Target, a bacterial TNase-like domain-containing protein: MDGRGLGAFVERVSDGDTLELVYSLEFGIVRRARARLIGVDTAETFGRAPGSTERVDGERQAAFVRDWVAAGVTPPRQAWPFVALVHGADKYGRDLVDLVRVRDGRSLVADLVAAFPSVAQGARLAGSG

Starting antibody Fv: VH: QVQLQQSGAELVKPGASVKLSCKASGYFTDDAHFYWVKQRPGQGLEWIGEIFNSKDVANFNEKFKSKATLTVDKSSSTAYMQLSSLTSEDSAVYYCTRGPFAGYWGQGTLVTVSA VL: DIQMTQSPASLSVSVGETVTITCRASENINNQVAWYQQKQGKSPQLLVYASSILGDGVPSRFSGSGSGTQYSLKINSLQSEDFGSYYCQHYFNTPFTFGGGTKLEIK

In silico complex, binder last:
Amino acid sequence: MDGRGLGAFVERVSDGDTLELVYSLEFGIVRRARARLIGVDTAETFGRAPGSTERVDGERQAAFVRDWVAAGVTPPRQAWPFVALVHGADKYGRDLVDLVRVRDGRSLVADLVAAFPSVAQGARLAGSG
Amino acid sequence: QVQLQQSGAELVKPGASVKLSCKASGYFTDDAHFYWVKQRPGQGLEWIGEIFNSKDVANFNEKFKSKATLTVDKSSSTAYMQLSSLTSEDSAVYYCTRGPFAGYWGQGTLVTVSA
Amino acid sequence: DIQMTQSPASLSVSVGETVTITCRASENINNQVAWYQQKQGKSPQLLVYASSILGDGVPSRFSGSGSGTQYSLKINSLQSEDFGSYYCQHYFNTPFTFGGGTKLEIK
């Protein structure tokens, strides 16, 4: 039951499932966090050969996430264009999140999985045939 | 929010080369993924190829592999396509876009190859 | 290379009618399909991606559907601004080929 949401701004998309966020907290406090998108596993780009399927897939997935985030940013003075739904943290201190885009209510995880079904955790095992 | 501004129309002679540009502005433009599309007058769309910013990854439609060279200048968020050994078959509008299905398209650059 | 066979090549229809445009892929493309609208003299604009997800700002009278090799774009209650050309595209693997297009004209 981890539906608690925080106003959020995206500072960086590191790869398709890893982001650097700033949260809006009570009393005007902000917190920077490394975040991982919950329930997805995008293709790895770091350490992969140029032109390899894994690297190319990872680059396309990251490009989708960057464009998805960009579409949520209206004029440059938006303070909190997203809601981060925080579902805990991993052992490296990254928050496990989904982002909801305030302007239209869309979920980043849902839209990413729809665009690239293979990123859903476990999906690659079922889709081999 | 993201905008793609392409270079102006080109009138060139057969056998020459031309270099087209596409500058991205807006959110996350320094990590852009570009691809290029050809459209001859009154015709449909042809995918030419793609390039990822700062990754040295370029993939081509085999039809265009010897015709087009794709490069990117990350510091200016500008993609380039050079078309070589021009013929009348290369006369077309060339579009740049972000990503395989992004909603951001450049305005197009008309290339006219005329003796 | 995956071929996208789009039909019909053209349609003449009246405002208020419902239109369906189809694309058949030469192999399974796992919903990795986009649809574009191109008005005369303009750049294409995204309508649908992932077979059925509307692009930003696209009116709800547009809808996409399909799976496997068979995909459709539907326009309900056609408006005067909907006339133009429509293209499907797969993004399953390179090259990301387009369908041949459908020219939608006013009757």
């Amino acid at each position: 039951m981890d539906g608690r949401g925080l106003g959020a701004f995206v500072e960086r998309v590191s790869d398709g499932d890893t982001l650097e966020l700033v949260y809006s907290l009570e009393f005007g406090i902000v917190r920077r966090a490394r975040a991982r998108l919950i329930g997805v596993d995008t293709a790895e780009t770091f350490g992969r050969a140029p032109g390899s399927t894994e690297r190319v897939d990872g680059e396309r997935q990251a490009a989708f996430v960057r464009d998805w985030v960009a579409a949520g940013v209206t004029p440059p003075r938006q303070a909190w264009p997203f809601v981060a739904l925080v579902h805990g943290a991993d052992k490296y201190g990254r928050d496990l999140v989904d982002l909801v885009r305030v302007r239209d209510g869309r979920s980043l995880v849902a839209d990413l999985v729809a665009a690239f079904p293979s990123v859903a955790q476990g999906a690659r095992l079922a889709g081999s045939g | 929010q993201v905008q793609l501004q392409q270079s102006g129309a080109e009138l060139v002679k057969p056998g020459a080369s031309v270099k087209l540009s596409c500058k991205a502005s807006g959110y996350f433009t320094d990590d852009a993924h570009f691809y290029w599309v050809k459209q001859r007058p009154g015709q449909g769309l042809e995918w030419i190829g793609e390039i990822f910013n700062s990754k040295d990854v370029a993939n081509f439609n085999e039809k265009f592999k010897s015709k087009a060279t794709l490069t990117v200048d990350k510091s200016s968020s500008t993609a380039y396509m050079q078309l070589s050994s021009l013929t009348s078959e290369d006369s077309a509008v060339y579009y740049c876009t972000r990503g395989p299905f992004a909603g951001y398209w450049g305005q197009g650059t008309l290339v006219t190859v005329s003796a | 290379d995956i071929q996208m066979t789009q039909s019909p090549a053209s349609l003449s229809v009246s405002v208020g009618e419902t239109v369906t445009i189809t694309c058949r892929a030469s192999e399974n493309i796992n919903n990795q399909v986009a649809w574009y609208q191109q008005k005369q003299g303009k750049s294409p604009q995204l309508l649908v991606y992932a077979s059925s997800i509307l692009g930003d700002g696209v009116p709800s009278r547009f809808s996409g559907s399909g799976s496997g090799t068979q995909y459709s774009l539907k326009i309900n209650s056609l408006q005067s601004e909907d006339f133009g050309s429509y293209y499907c595209q797969h993004y399953f693997n390179t090259p990301f080929t387009f369908g041949g297009g459908t020219k939608l004209e006013i009757k």

The site centred on a target helix running from R55 to V73, flanked by the strand around V10 and a patch at A114 and A115. The heavy chain lay along the helix, while the light chain mainly covered the alanine patch. H: and L: mark the antibody's heavy and light chains, each numbered sequentially, and unprefixed residues belong to the target. All structures and changes in binding described here were computed, not measured.

## Design 1: L:I53T

L:I53, in CDR-L2, rested against A114. With threonine there, the design ranked far worse than the start, and no reliable binding pose emerged. A smaller, polar side chain may have been a poor partner for the alanine's methyl group.

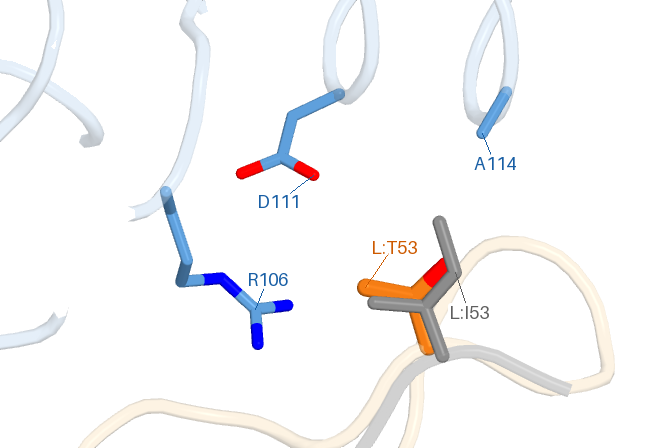
L:I53T near R106, D111 and A114, with the old side chain gray, the new one orange and target residues blue. Only one of the repeated predictions is pictured each time, with dashes for its possible hydrogen bonds; the description keeps to bonds found in a majority of the models.

## Design 2: L:F92K

L:F92, in CDR-L3, had no consistent contact with the target. The modelled interface improved with lysine, and the edit was carried forward. The lysine made no lasting contact either, but L:N30 and L:Q32 now lay against P117. The benefit was probably indirect, perhaps a small resettling of the light-chain loops.

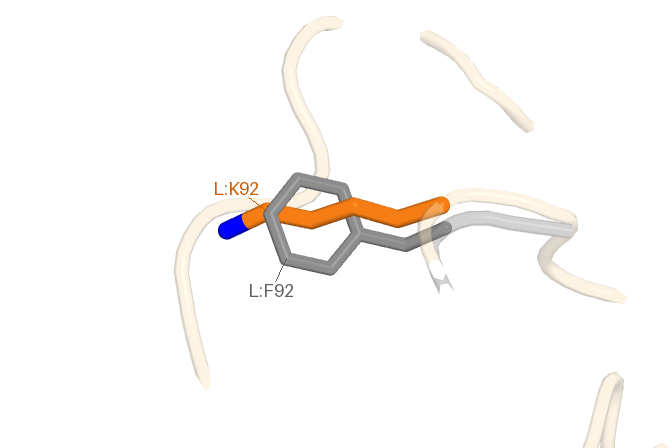
L:F92K, with no target residue near enough to be drawn.

## Design 3: L:Y91W

The neighbouring L:Y91 only grazed A115. Tryptophan ranked about level with the best design so far and was not kept. It found no stable partner itself. H:Y35 gained a hydrogen bond to R60 and H:P100 packed against that arginine, while the light chain lost its P117 contacts and the one between L:A50 and A114. These changes may have cancelled out.

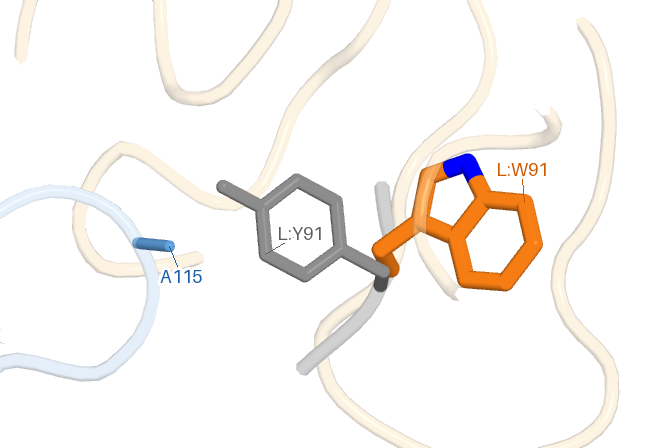
L:Y91W beside A115.

## Design 4: L:N30Y

L:N30, in CDR-L1, had come to rest on P117. Tyrosine was expected to hurt binding badly, and the complex could not be modelled with confidence. Aromatic rings often stack well on proline, but this position may have lacked room for one.

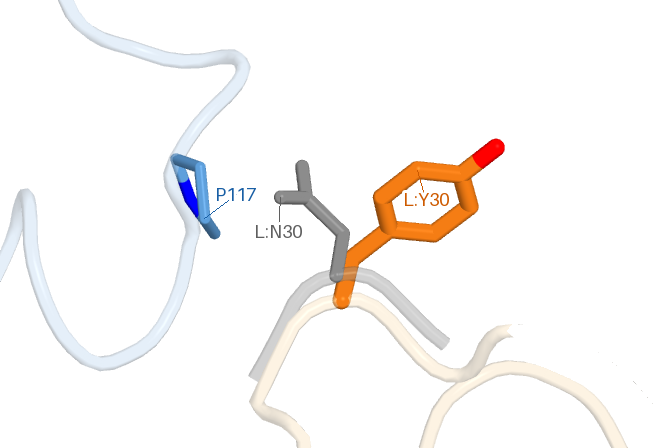
L:N30Y beside P117.

## Design 5: L:F96R

L:F96, in CDR-L3, packed against R60. With arginine, the design was expected to be a much weaker binder and had no dependable pose. The edit put a positive charge next to R60, so repulsion is a likely cause.

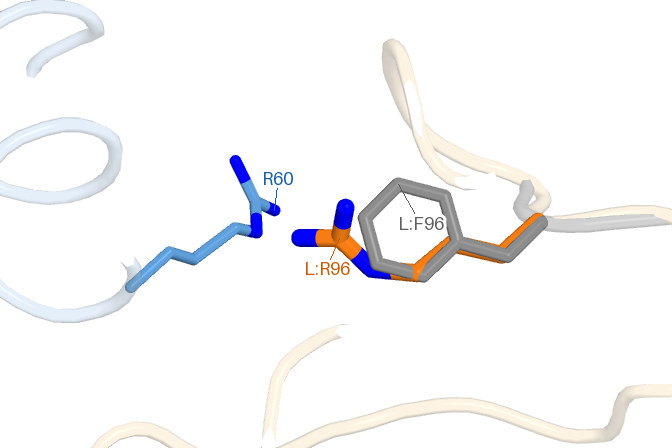
L:F96R near R60, with the variant laid onto the earlier design's pose.

## Design 6: H:Y104S

H:Y104, at the end of CDR-H3, lay against D67. The modelled interface deteriorated sharply with serine, leaving the antibody's placement uncertain. Serine keeps a hydroxyl but lacks the ring's reach and surface, which may have supported both the contact and the loop.

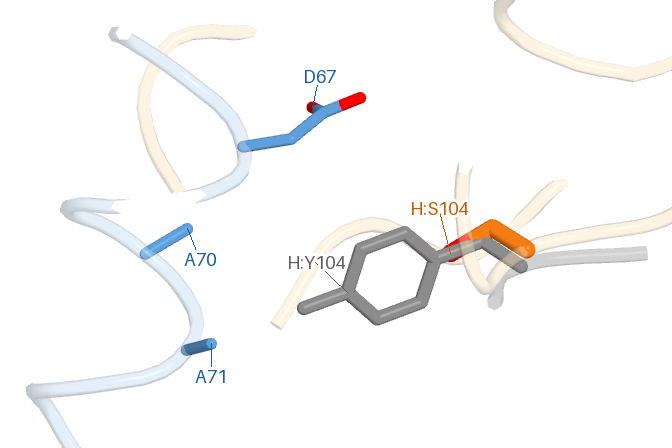
H:Y104S near D67, A70 and A71.

## Design 7: H:F28S

H:F28, in CDR-H1, nestled among V13, R66 and V69. Serine ranked far worse and gave no convincing pose. The valines and the hydrocarbon stretch of the arginine offer a greasy surface between strand and helix, which a small polar residue probably could not cover.

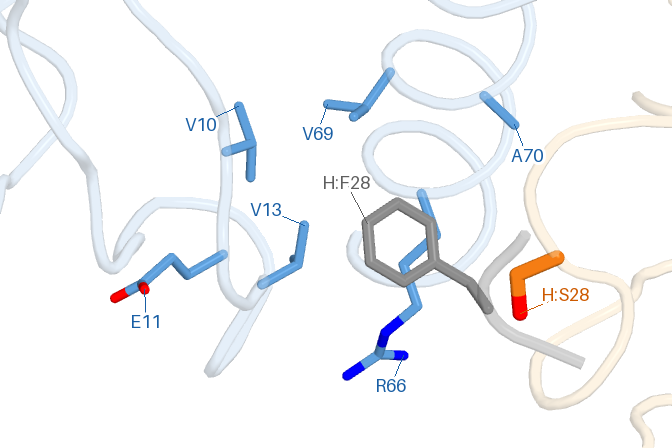
H:F28S among V10, E11, V13, R66, V69 and A70.

## Design 8: H:Y27G

Next along the loop, H:Y27 covered A70 and V73 in the best design so far. The glycine variant was expected to be a weaker binder. It just brushed A70 and no longer reached V73. Removing the side chain probably cost nonpolar packing and may also have loosened the loop.

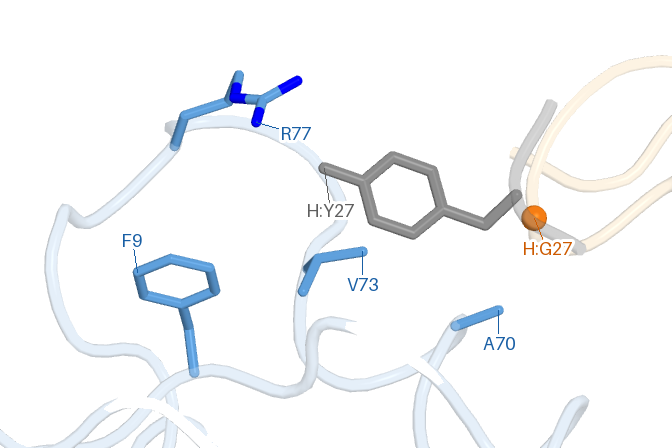
H:Y27G near F9, A70, V73 and R77.

## Design 9: H:Y104N

This edit put asparagine in place of the tyrosine that leaned on D67. The modelled interface deteriorated severely. H:N104 held no regular contact, and a new backbone hydrogen bond between H:Q1 and A70 did not compensate. Together with the serine result, this suggests that the position needed the ring's bulk more than a polar group.

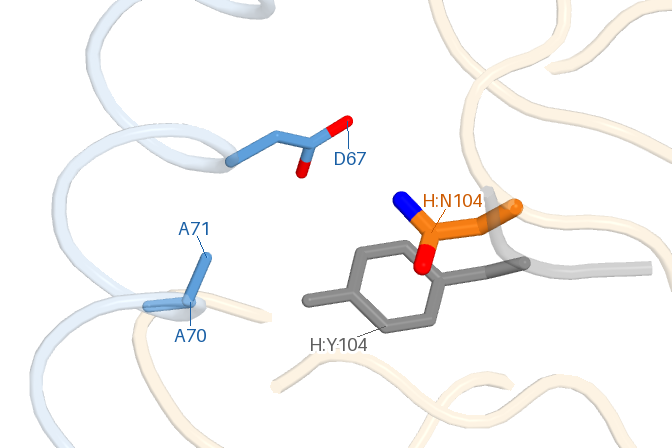
H:Y104N near D67, A70 and A71.

## Design 10: H:G99K

H:G99, in CDR-H3, lightly touched A63 and D67. Lysine was expected to hurt a great deal, and no trustworthy pose was found. Pairing with D67 might look attractive, but a glycine this close to the helix probably left no space for a long side chain. The loop may also have needed glycine's backbone freedom.

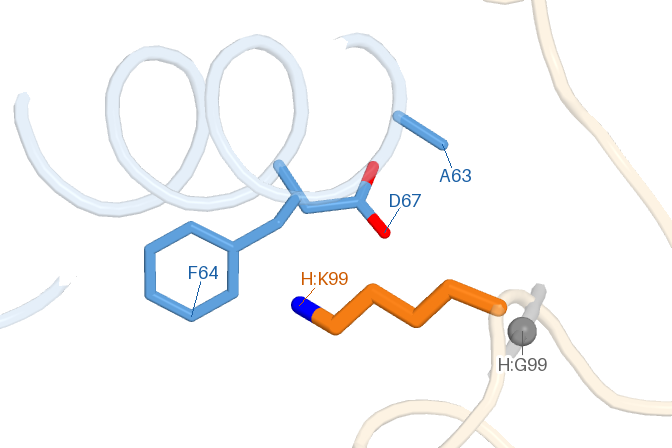
H:G99K facing A63, F64 and D67.

## Design 11: H:K55S

H:K55, in CDR-H2, lay against R55 and E59, with its positive charge close to that of the arginine. Serine was expected to make a stronger binder, and the edit joined L:F92K in the best design so far. H:S55 formed a hydrogen bond to E59. It likely helped by removing the repulsion while still offering the glutamate a polar partner.

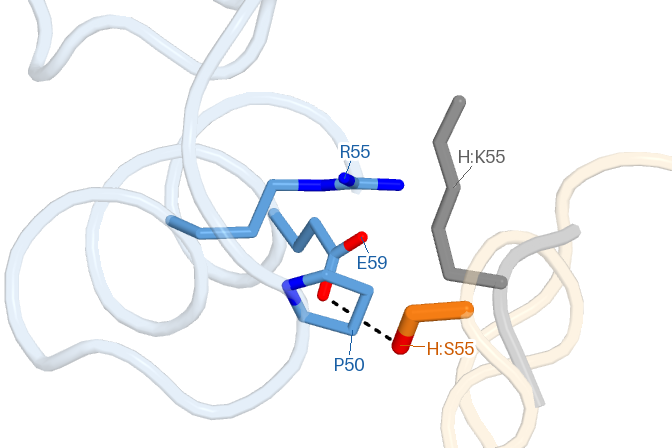
H:K55S near P50, R55 and E59.

## Design 12: L:F96L

Here leucine replaced the phenylalanine that sat against R60. The design ranked better, so the edit was retained. L:L96 still packed on R60, L:Y91 now hydrogen-bonded to the backbone of A115 and touched F116, and H:R98 gained packing against D67. Contacts of H:V57 with G51 and L:I53 with A114 disappeared.

A smaller, uncharged side chain may have let the surrounding residues settle while avoiding the repulsion suspected for arginine. The improvement also suggests that losing the A114 contact does not by itself explain the L:I53T result.

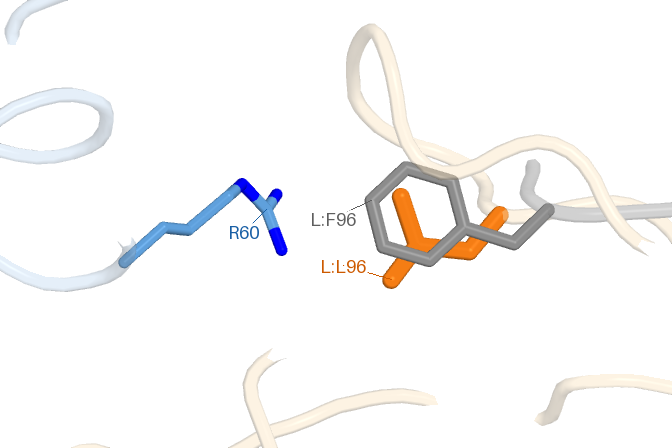
L:F96L beside R60.

## Design 13: L:Q32L

L:Q32, in CDR-L1, touched P117. With leucine the design ranked far worse, and its binding pose was unresolved. The contacts do not explain this well, since leucine can pack on proline and L:Y91W had lost the same contact at no net cost. Glutamine's unbranched shape or polar tip may have mattered.

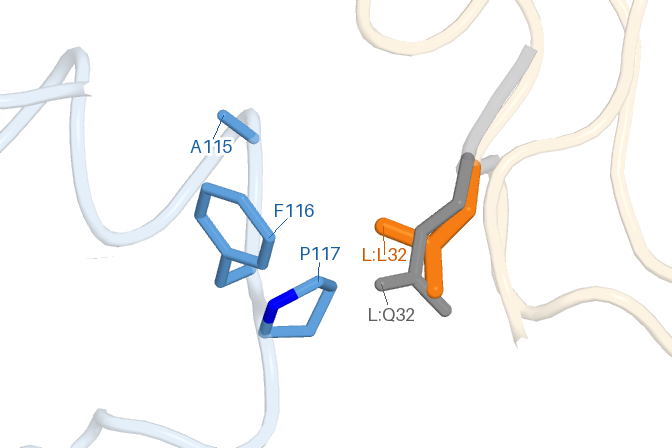
L:Q32L near A115, F116 and P117.

## Design 14: H:H33A

H:H33, in CDR-H1, rested on A63. Alanine left the modelled interface essentially unchanged and was not adopted. It made only glancing contact with A63, so the histidine's packing apparently contributed little.

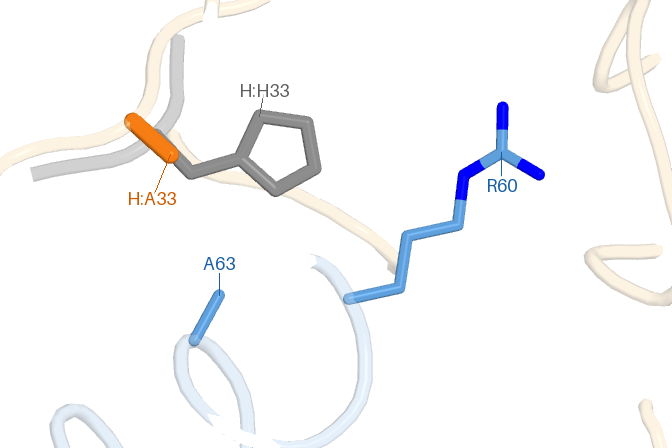
H:H33A near R60 and A63.

## Design 15: H:V57I

H:V57, in CDR-H2, touched P50 in a target loop. Isoleucine was expected neither to help nor to hurt, and valine stayed. The longer side chain reached R55 as well as P50, but H:F52 lost its contact with V56, plausibly an even trade.

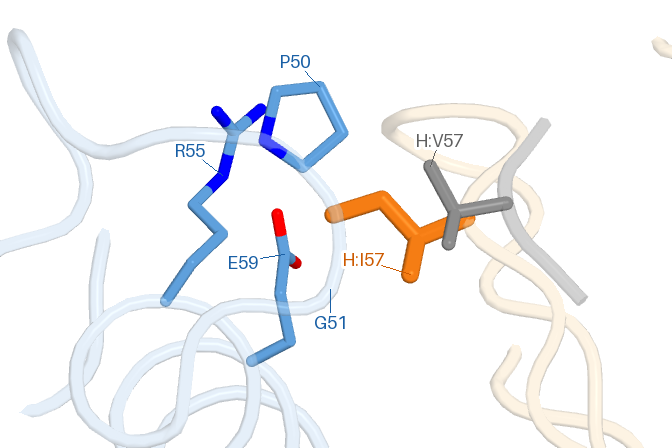
H:V57I near P50, G51, R55 and E59.

## Design 16: H:Y27I

By now H:Y27 packed against V69, A70 and V73 and hydrogen-bonded to the backbone of V10. Isoleucine ranked about the same and was not carried forward. It retained only the A70 contact. Elsewhere, the H:G99 backbone gained a hydrogen bond to D67, while H:R98 lost its packing there. Set beside the glycine result, this suggests that some nonpolar bulk mattered, but the ring and hydroxyl were dispensable.

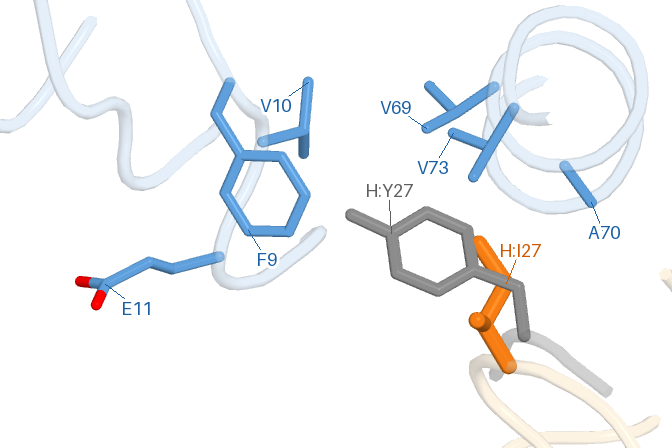
H:Y27I near F9, V10, E11, V69, A70 and V73.

## Design 17: H:F101L

H:F101, in CDR-H3, lay against F64. Leucine made no appreciable difference to predicted binding, so phenylalanine remained. H:L101 kept the F64 contact, although H:R98 no longer packed on D67. Nonpolar coverage seemed sufficient without a pairing of aromatic rings.

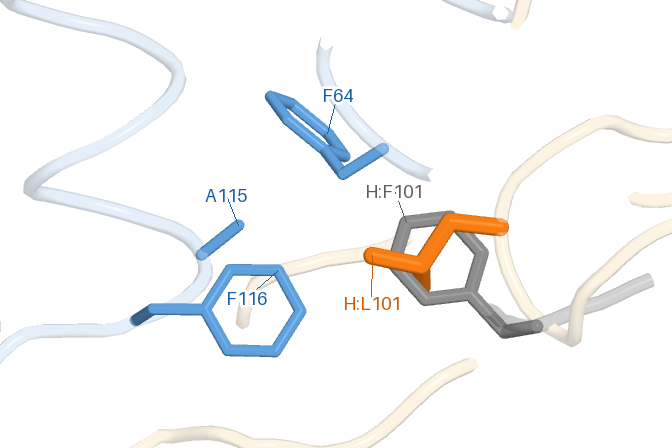
H:F101L near F64, A115 and F116.

## The best design overall

Design 12, carrying H:K55S + L:F92K + L:F96L, finished on top. It ranked far better than the start, and its interface was predicted with confidence. In the final model, the serine hydrogen bond to E59 came from the neighbouring H:S54, so that detail of H:K55S is uncertain.

Final sequence: VH: QVQLQQSGAELVKPGASVKLSCKASGYFTDDAHFYWVKQRPGQGLEWIGEIFNSSDVANFNEKFKSKATLTVDKSSSTAYMQLSSLTSEDSAVYYCTRGPFAGYWGQGTLVTVSA VL: DIQMTQSPASLSVSVGETVTITCRASENINNQVAWYQQKQGKSPQLLVYASSILGDGVPSRFSGSGSGTQYSLKINSLQSEDFGSYYCQHYKNTPLTFGGGTKLEIK

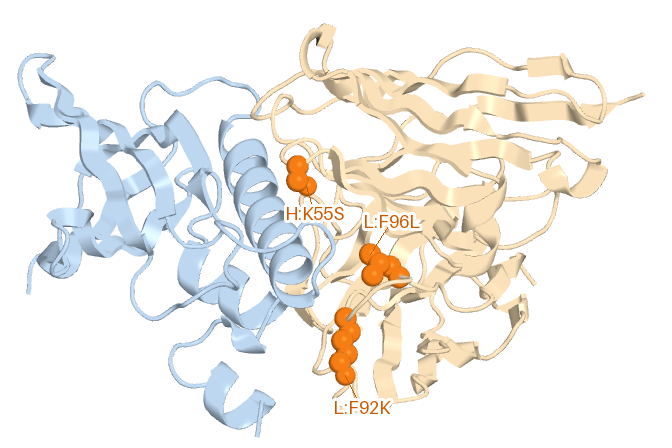
The final complex, with the target pale blue, the antibody pale orange and the side chains changed from the start as orange spheres.

## What this target wants

The predictions favor nonpolar coverage along the main helix: a large hydrophobic residue at H:28 against V13, R66 and V69, tyrosine or isoleucine at H:27 over A70, and phenylalanine or leucine at H:101 on F64. They also favor tyrosine at H:104 beside D67 and glycine at H:99, where the helix comes close. Salt bridges from H:E50 to R60, H:R98 to D67 and L:D56 to R103 were present in both the starting and final models, though no edit tested them.

Near R55 and R60, the predictions favor replacing lysine with serine at H:55 and using leucine, a moderate-sized nonpolar residue, at L:96. Around A114 to P117, they favor keeping L:N30, L:Q32 and L:I53, with lysine at L:92 apparently helping indirectly. H:33, H:57 and L:91 each tolerated the substitution tried.

The changes predicted to hurt, and so to avoid, are a positive side chain facing R60, small polar residues at H:28, H:104 or L:53, glycine at H:27, leucine at L:32, and bulky replacements at H:99 or L:30.